Target, a pentatricopeptide repeat-containing protein from Pentapetalae (possibly a single domain): MDENEVEPNVNTFKILISIYCGMGHWNNTYKYFTEMIEEKCLRPSESVYDMVLKQLRKAGQLRKHEELVEKMVDRGFASRSV

Starting binder, a 126-residue nanobody: EVQLVESGGGLVQPGGSLRLSCAASGRTSSIAIMAWFRQAPGQEREFVAGIVWDFNLRLYADSVRGRFTNSRDNSKNTLYLQMNSLRAEDTAVYYCAAISGRLFFRVAREEAYAYWGQGTLVTVSS

Backbone model:
């Protein structure tokens, strides 16, 4: 069970972000994603990051999309590809 | 093999309150999420409220936020839905449902739920 593994705080954020993103609750998705990377200094998995960006883009949430990319790049968790 | 039994439905006046219960039995240790859905006549079944069992994380549809509160009794494997400030548009059959897998992205989608109760009717009418 992923919830019972070594890093429960990372799993907690993954669950919260997945739930709110799936519900289309973009403010909470953004809130918990930024809390994870900025307040808790935890690295989101590639799958969580890709899911959030895809859903934000699909829903027309382009400012939140751009802000999350910028924050991930600024923290060294992602790079802008060539 | 999870069985879900709802209770507590009934007739209530607008502005009134009801409390629904959903008792789970069987292989309940595998339940990851329990939720309430509702279906008004001629409408699709819609998510109302849910709980991520291990975290006691409570989730609400926007239409009921601030009026409905879900909670659990872990010792009885029971999910409750306290419905306050009821309105005519809350009239529906309310269903309890459960996911045993980790389908968190789909928590508000009825297709993600493997286990369903029989439903309990809530009628809000003056």
């Amino acid at each position: 069970m992923d919830e019972n593994e070594v890093e429960p705080n990372v799993n907690t954020f993954k669950i919260l972000i997945s739930i709110y993103c799936g519900m289309g609750h973009w403010n909470n998705t953004y809130k918990y994603f930024t809390e994870m990377i900025e307040e808790k200094c935890l690295r989101p998995s590639e799958s969580v990051y890709d899911m959030v960006l895809k859903q934000l883009r699909k829903a027309g949430q382009l400012r939140k999309h751009e802000e999350l990319v910028e924050k991930m790049v600024d923290r060294g968790f992602a790079s802008r590809s060539v | 093999e999870v069985q879900l039994v709802e209770s507590g439905g009934g007739l209530v006046q607008p502005g009134g309150s009801l409390r629904l219960s959903c008792a789970a039995s069987g292989r309940t240790s595998s339940i990851a999420i329990m939720a309430w859905f509702r279906q008004a006549p001629g409408q699709e079944r819609e998510f109302v409220a849910g709980i991520v069992w291990d975290f006691n994380l409570r989730l609400y549809a926007d239409s009921v936020r601030g009026r409905f509160t879900n909670s659990r009794d872990n010792s009885k494997n029971t999910l409750y839905l306290q419905m306050n400030s009821l309105r005519a548009e809350d009239t529906a059959v309310y269903y309890c449902a459960a996911i045993s897998g980790r389908l968190f992205f789909r928590v508000a989608r009825e297709e993600a739920y493997a286990y369903w109760g029989q439903g309990t009717l809530v009628t809000v009418s003056s």

The site is a mostly helical, largely nonpolar patch of the target. From the binder's CDR2 loop, Phe55 meets target Ile15, Leu57 meets target Leu16, and Leu59 meets target Ile19 and Tyr20. From CDR3, Phe104 covers target Ile15 and Ile19, while Phe105 lies against target Cys21, Gly22, Met51 and Gln55. Binder Val107 and framework Phe47 both rest on target Met23.

All structures and binding outcomes here are computed, not measured. Numbering is sequential along each chain. Every candidate is made by mutating the running best, initially the starting binder, and is compared with it.

## Candidate 1

Gain, loss or no change from Phe55Leu with Ala108Ile?

Prediction: Gain. Binder Leu55 keeps the contact with target Ile15. In CDR3, Ala108 only grazes target Met23, whereas Ile108 sits against it, although binder Phe47 loses its own contact there. A longer nonpolar side chain plausibly suits methionine, but either mutation could be responsible. Both enter the running best.

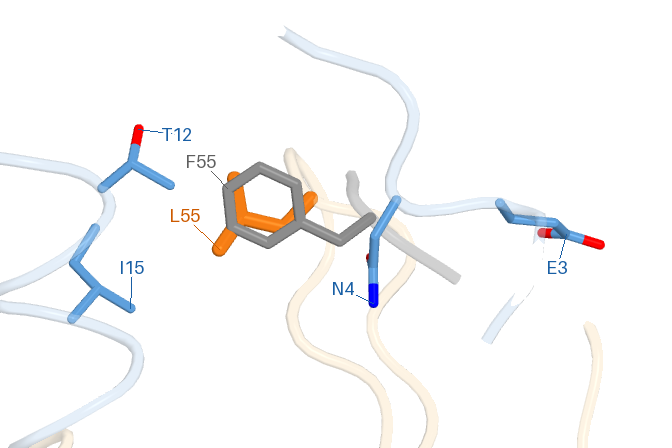
Phe55Leu near target Thr12 and Ile15, with the old side chain gray, the new one orange and target residues blue. Throughout, dashed lines are the polar contacts of just the one model drawn; a bond that most other predictions lack is treated as absent in the text.

## Candidate 2

Would the Leu55Val, Leu59Tyr variant be a stronger or a weaker candidate for binding the target?

Prediction: Much weaker, it seems. The binder's two leucines contact target Ile15 and Ile19, respectively, and without them no reliable bound arrangement emerges. Valine shortens one side chain while tyrosine enlarges the other, and either could spoil the fit. Both leucines stay.

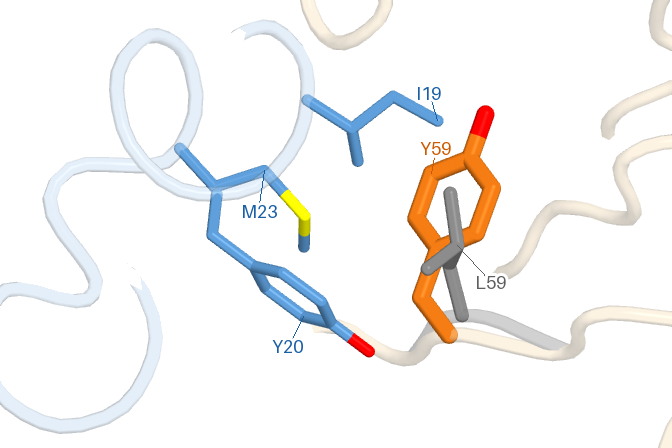
Leu59Tyr, laid onto the earlier design's pose, beside target Ile19, Tyr20 and Met23.

## Candidate 3

Hypothetically, would Leu59Phe with Ile108Arg make this binder worse at binding the target or better?

Prediction: Far worse. A rigid ring replaces the leucine on target Ile19, and a charge replaces the isoleucine on target Met23. Either might disrupt this nonpolar surface, but the complex is too uncertain to show how. Neither is kept.

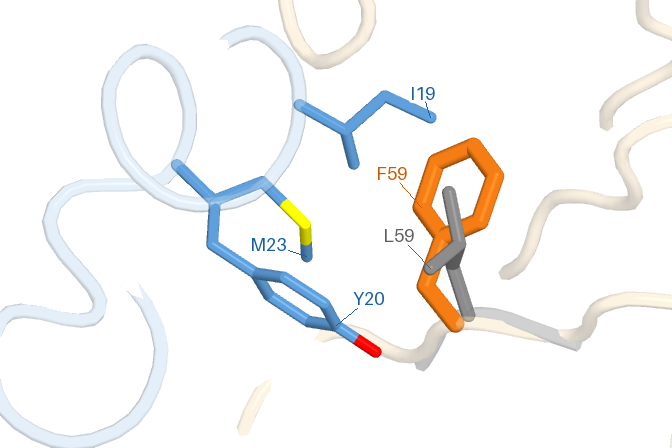
Leu59Phe, laid onto the earlier design's pose, near target Ile19, Tyr20 and Met23.

## Candidate 4

Is the Leu57His, Phe105Ser variant a weaker or stronger partner for the target?

Prediction: Apparently neither. Binder His57 keeps target Leu16, gives up target Asn4 and hydrogen-bonds to target Tyr20. Ser105 only brushes target Ser18 and Gly22, abandoning the phenylalanine's broad contact, and binder Leu55 shifts from target Ile15 to Thr12. The new bond may offset the lost packing, or the ring may matter less than it appears to. The running best stands.

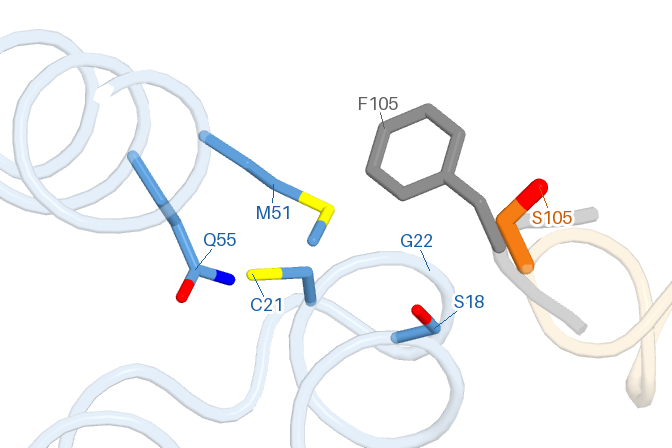
Phe105Ser with target Ser18, Cys21, Gly22, Met51 and Gln55.

## Candidate 5

Relative to the running best, is the Leu59Tyr, Phe104Leu variant a tighter or a looser binder of the target?

Prediction: Much looser. Both original side chains lean on target Ile19, and binder Phe104 also covers target Ile15. The variant finds no dependable placement and is dropped. Leu59Tyr is shared with candidate 2, which casts suspicion on it and leaves Phe104Leu hard to judge.

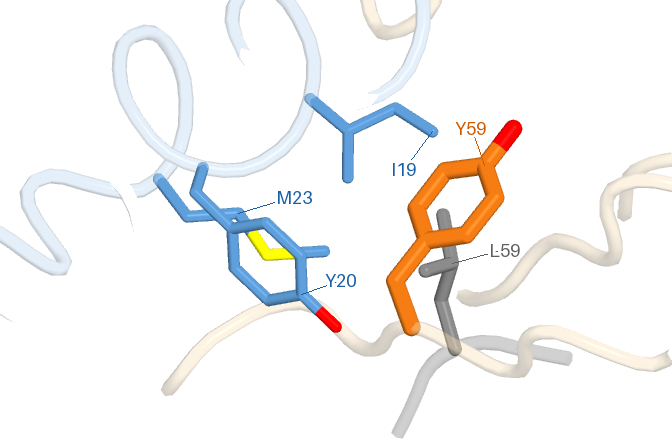
Leu59Tyr near target Ile19, Tyr20 and Met23.

## Candidate 6

Is the variant with Leu59Tyr alone worth synthesizing if the goal is tighter binding?

Prediction: No, it probably binds far worse. This mutation by itself leaves the binder without a convincing position on the target, so it could account for candidates 2 and 5. The space beside target Ile19 presumably fits leucine's branched shape better than a long, flat ring. Leu59 stays.

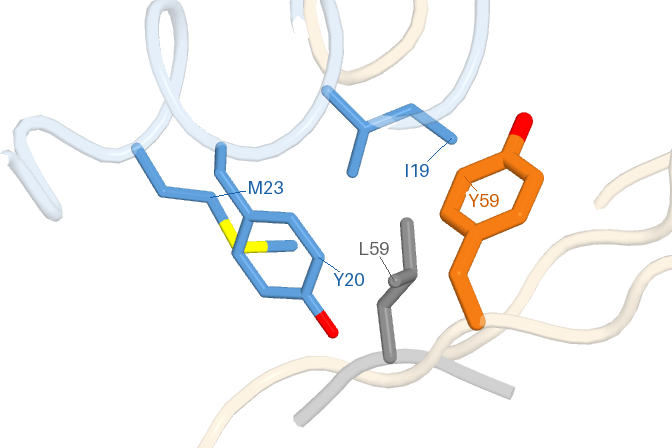
The single mutation Leu59Tyr, with target Ile19, Tyr20 and Met23.

## Candidate 7

Gain, loss or no change from Phe104Tyr?

Prediction: Gain. Binder Tyr104 covers target Ile15 and Ile19 just as the phenylalanine does. Its hydroxyl may suit a partly exposed edge, but no new hydrogen bond appears, and the contacts do not explain the improvement. Tyr104 joins the running best.

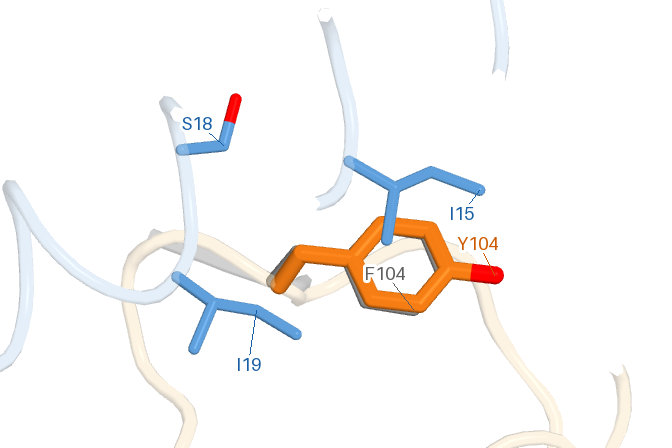
Phe104Tyr beside target Ile15, Ser18 and Ile19.

## Candidate 8

Would the Ala114Asp variant be a stronger or a weaker candidate for binding the target?

Prediction: Weaker, it seems. Neither residue at this CDR3 position makes lasting contact with the target, so the interface offers no explanation. The added charge might unsettle the loop's shape. Ala114 is retained.

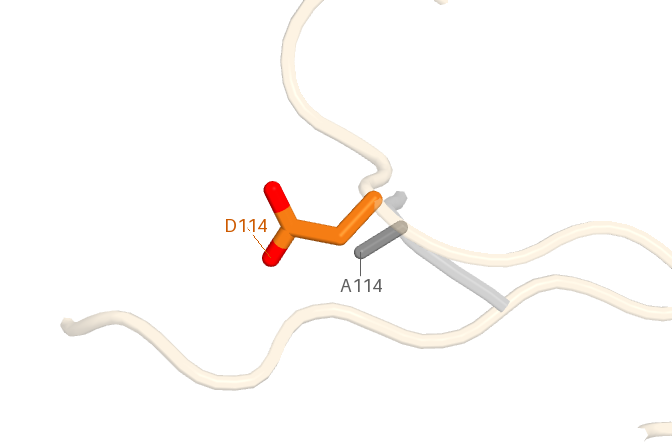
Ala114Asp, with no target residue close enough to draw.

## Candidate 9

Hypothetically, would Leu55Tyr with Leu57Phe make this binder worse at binding the target or better?

Prediction: Worse. Binder Tyr55 keeps target Ile15 and hydrogen-bonds to target Asn11, while Phe57 extends its reach from target Leu16 to Thr12 and Ile15. However, binder Val52 loses target Ile19, and binder Leu59 loses target Met23. The larger rings may pull CDR2 away from more valuable contacts. Neither is carried forward.

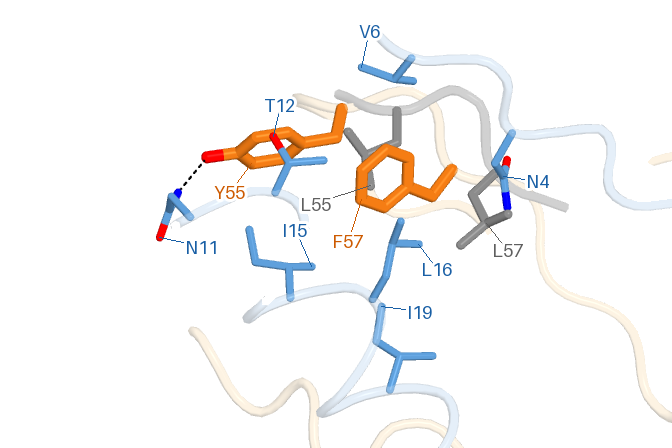
Leu57Phe and Leu55Tyr near target Asn11, Thr12, Ile15, Leu16 and Ile19.

## Candidate 10

Is the Asp54Val, Phe105Tyr, Val107Phe variant a weaker or stronger partner for the target?

Prediction: Much weaker, it appears. Binder Asp54 has no stable target contact, but Phe105 lies against the patch around target Gly22, and Val107 against target Met23. Enlarging both may crowd the helix, though with no trustworthy complex the cause remains open. All three mutations are dropped.

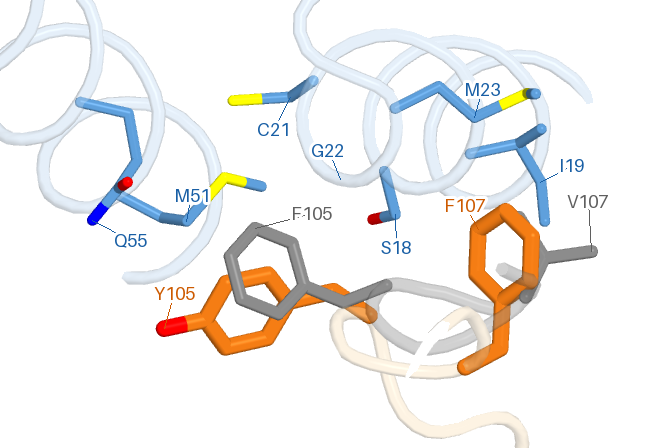
Phe105Tyr and Val107Phe near target Ile19, Cys21, Gly22, Met23, Met51 and Gln55.

## Candidate 11

Relative to the running best, is the Arg58Pro, Arg102Asp variant a tighter or a looser binder of the target?

Prediction: Tighter. Neither position holds a steady target contact before or after, and binder Leu57 loses target Leu16, so contacts do not account for the result. Proline may stiffen CDR2, and aspartate may be a better neighbor than arginine for the positively charged target Lys14. Both enter the running best.

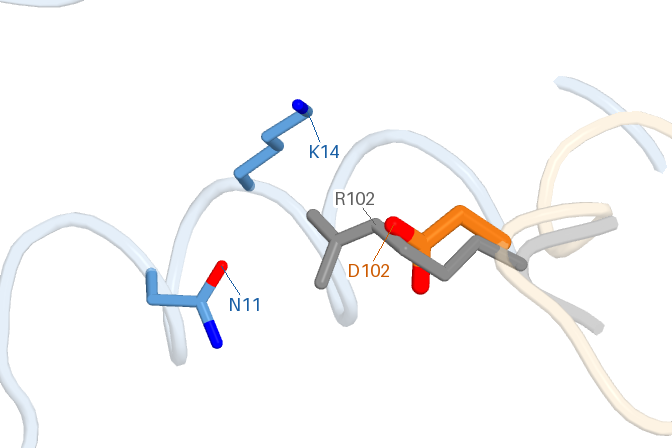
Arg102Asp near target Asn11 and Lys14.

## Candidate 12

Is the Ile99Thr, Ala114Asp variant worth synthesizing if the goal is tighter binding?

Prediction: No, it probably binds worse. Both CDR3 positions stay clear of the target, yet binder Val52 and Val107 lose target Ile19, and binder Leu59 loses target Tyr20. This suggests an indirect shift in the loops. Ala114Asp is the likelier cause, given candidate 8. Neither is kept.

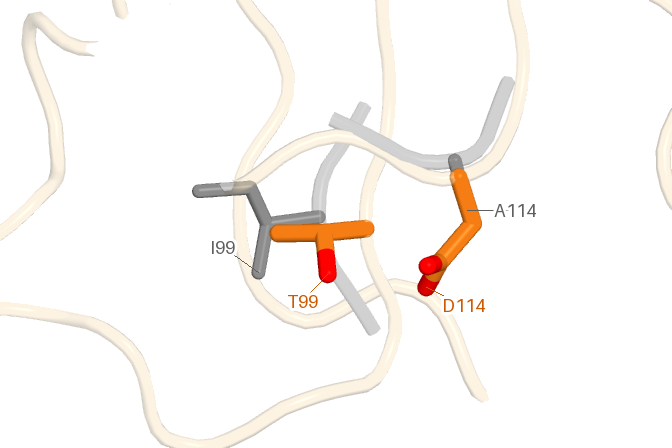
Ile99Thr and Ala114Asp, with no target residue near enough to show.

## Candidate 13

Gain, loss or no change from Ile31Leu, Trp53Leu and Asp54Ser together?

Prediction: Gain. None of the original residues, one in CDR1 and two in CDR2, steadily touches the target. Afterward, only Ser54 skims target Ile15, while binder Leu59 loses target Tyr20. Removing a charge near that isoleucine could help, but the contacts say little and no mutation can be singled out. All three join the running best.

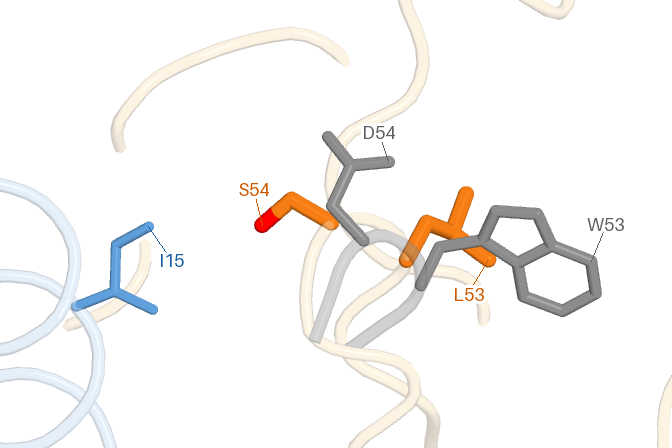
Asp54Ser and Trp53Leu near target Ile15.

## Candidate 14

Would the Ile99Thr, Leu103Asn, Glu110Pro variant be a stronger or a weaker candidate for binding the target?

Prediction: Neither; it seems equivalent. These CDR3 positions make no lasting target contact in either form, which may be why they tolerate such different chemistry. Binder Asp62 gains a hydrogen bond to target His25, with no evident net benefit. The running best is unchanged.

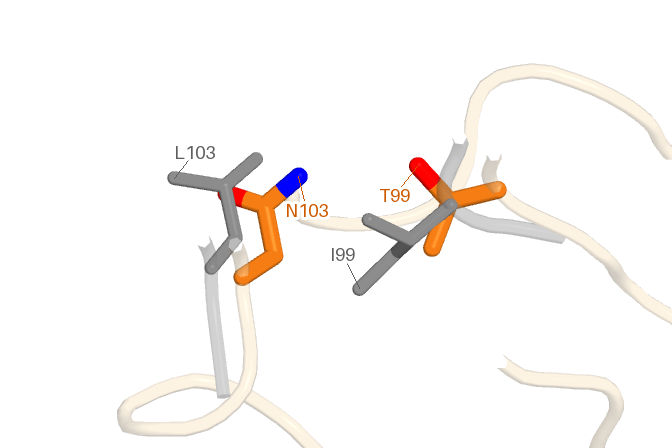
Ile99Thr and Leu103Asn, with no target residue within drawing range.

## Candidate 15

Hypothetically, would Ile33Arg with Val107Phe make this binder worse at binding the target or better?

Prediction: Far worse. Binder Ile33, in CDR1, lightly touches target Ile19, and Val107 nestles against target Ile19 and Met23. Adding charge and bulk here leaves no credible bound structure. Val107Phe also appears in candidate 10, hinting at limited room, but it is never tested alone. Neither is kept.

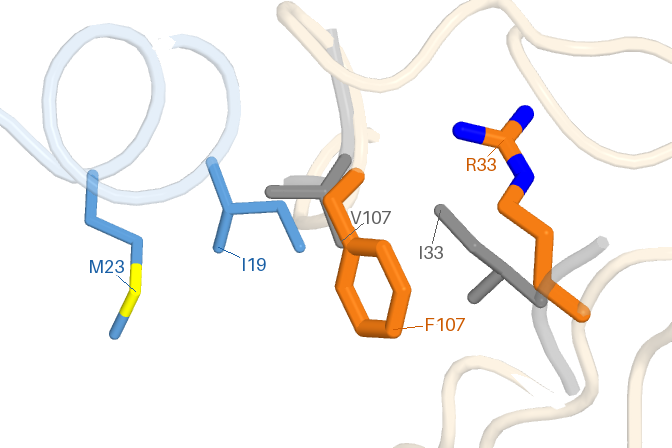
Val107Phe and Ile33Arg beside target Ile19 and Met23.

## Candidate 16

Is the Tyr104Gln, Phe105Trp variant a weaker or stronger partner for the target?

Prediction: Much weaker, it appears. Glutamine removes the aromatic cover from target Ile15 and Ile19, while tryptophan puts a larger ring where phenylalanine meets target Cys21, Gly22, Met51 and Gln55. Either could explain why the binder no longer docks convincingly. Both are dropped.

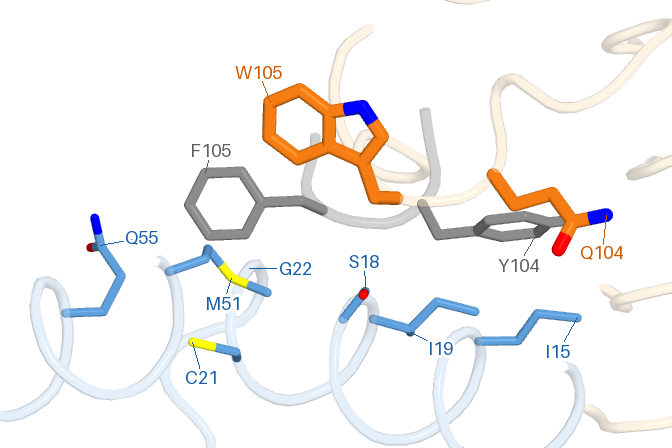
Phe105Trp and Tyr104Gln near target Ile15, Ile19, Cys21, Gly22, Met51 and Gln55.

## Candidate 17

Relative to the running best, is the Leu103Asn, Glu110Pro variant a tighter or a looser binder of the target?

Prediction: Neither; affinity roughly matches. Again, both positions stay off the target. Binder Leu59 regains target Tyr20, while binder Asp102 loses a salt bridge that it makes to target Lys14 in the running best. Comparison with candidate 14 suggests that Ile99Thr matters little. Neither mutation is adopted.

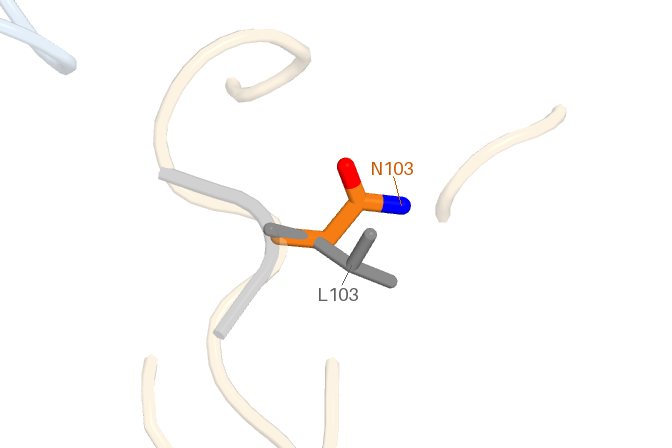
Leu103Asn, with no target residue close enough to appear.

## Candidate 18

Is the Leu59Glu, Tyr104Gly, Ile108Val variant worth synthesizing if the goal is tighter binding?

Prediction: No, it probably binds far worse. The original side chains together cover target Ile15, Ile19 and Met23. Charging one, removing another and shortening the third plausibly strips away too much nonpolar packing, and no reliable complex emerges. Their separate effects are unknown, and none is kept.

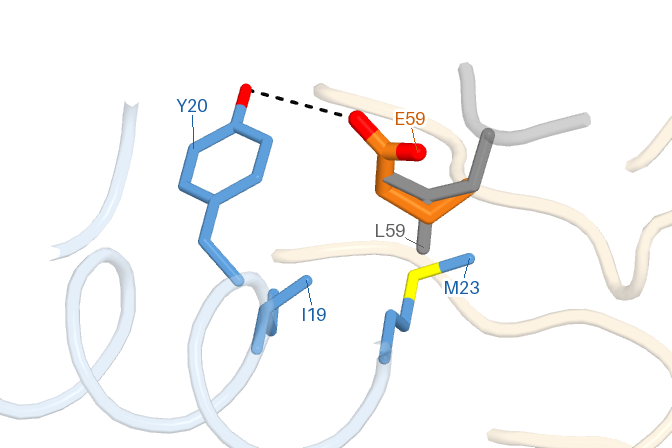
Leu59Glu near target Ile19, Tyr20 and Met23.

## Candidate 19

Gain, loss or no change from Leu59Ala?

Prediction: A large loss. Binder Leu59 spans target Ile19 and Met23, and with alanine there the binder's placement becomes uncertain. Since tyrosine alone is similarly damaging, the position seems to need a nonpolar side chain of about leucine's size and shape. Leu59 stays.

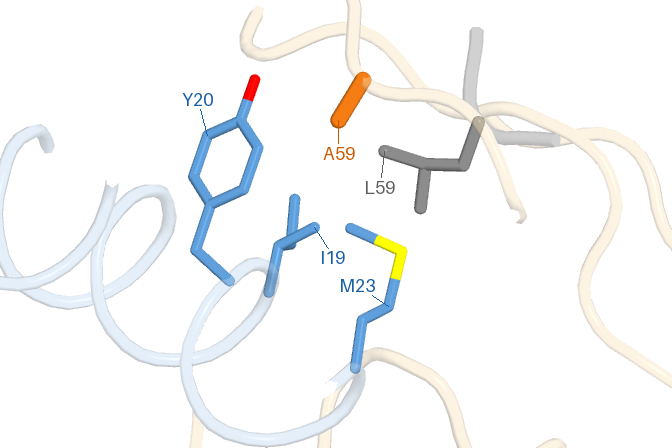
Leu59Ala beside target Ile19, Tyr20 and Met23.

## What the target wants

The best design overall is candidate 13, carrying Ile31Leu, Trp53Leu, Asp54Ser, Phe55Leu, Arg58Pro, Arg102Asp, Phe104Tyr and Ala108Ile. It is predicted to bind far better than the starting binder, with moderate confidence in the modelled interface.

Final sequence: EVQLVESGGGLVQPGGSLRLSCAASGRTSSLAIMAWFRQAPGQEREFVAGIVLSLNLPLYADSVRGRFTNSRDNSKNTLYLQMNSLRAEDTAVYYCAAISGDLYFRVIREEAYAYWGQGTLVTVSS

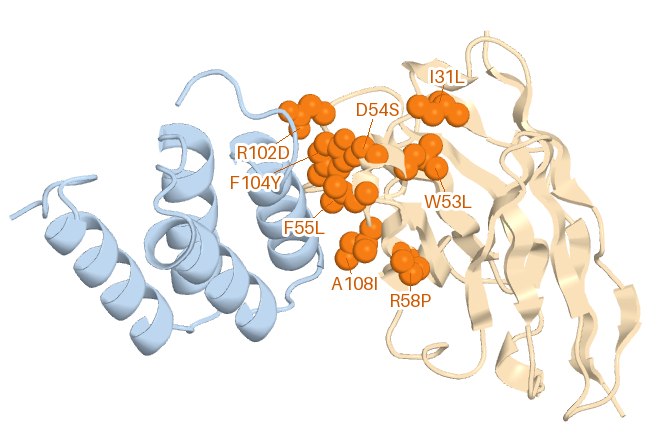
The whole final complex, with the target pale blue, the binder pale orange and side chains that differ from the start as orange spheres.

The predictions favor close nonpolar coverage of target Ile15, Ile19 and Met23. The clearest preference is leucine at binder position 59, between target Ile19 and Met23. Around it, medium-sized aliphatic side chains fit well: binder Val52 on target Ile19, Leu55 on target Ile15 and Leu16, Val107 on target Ile19 and Met23, and Ile108 on target Met23.

At binder position 104, the predictions favor an aromatic ring over target Ile15 and Ile19, with tyrosine ahead of phenylalanine. Binder Phe105 covers the patch around target Gly22, although serine is tolerated when paired with His57. Binder Asp102 offers a salt bridge to target Lys14, but its individual value is uncertain.

The predictions argue most directly against tyrosine or alanine at binder position 59 and aspartate at 114. On evidence from combined mutations only, they also discourage larger rings at 105, aromatics at 107 or at 55 and 57 together, loss of the ring at 104, and charges at 33, 59 or 108. Added contacts appear to be of little use when they come at the expense of those on target Ile19 and Met23.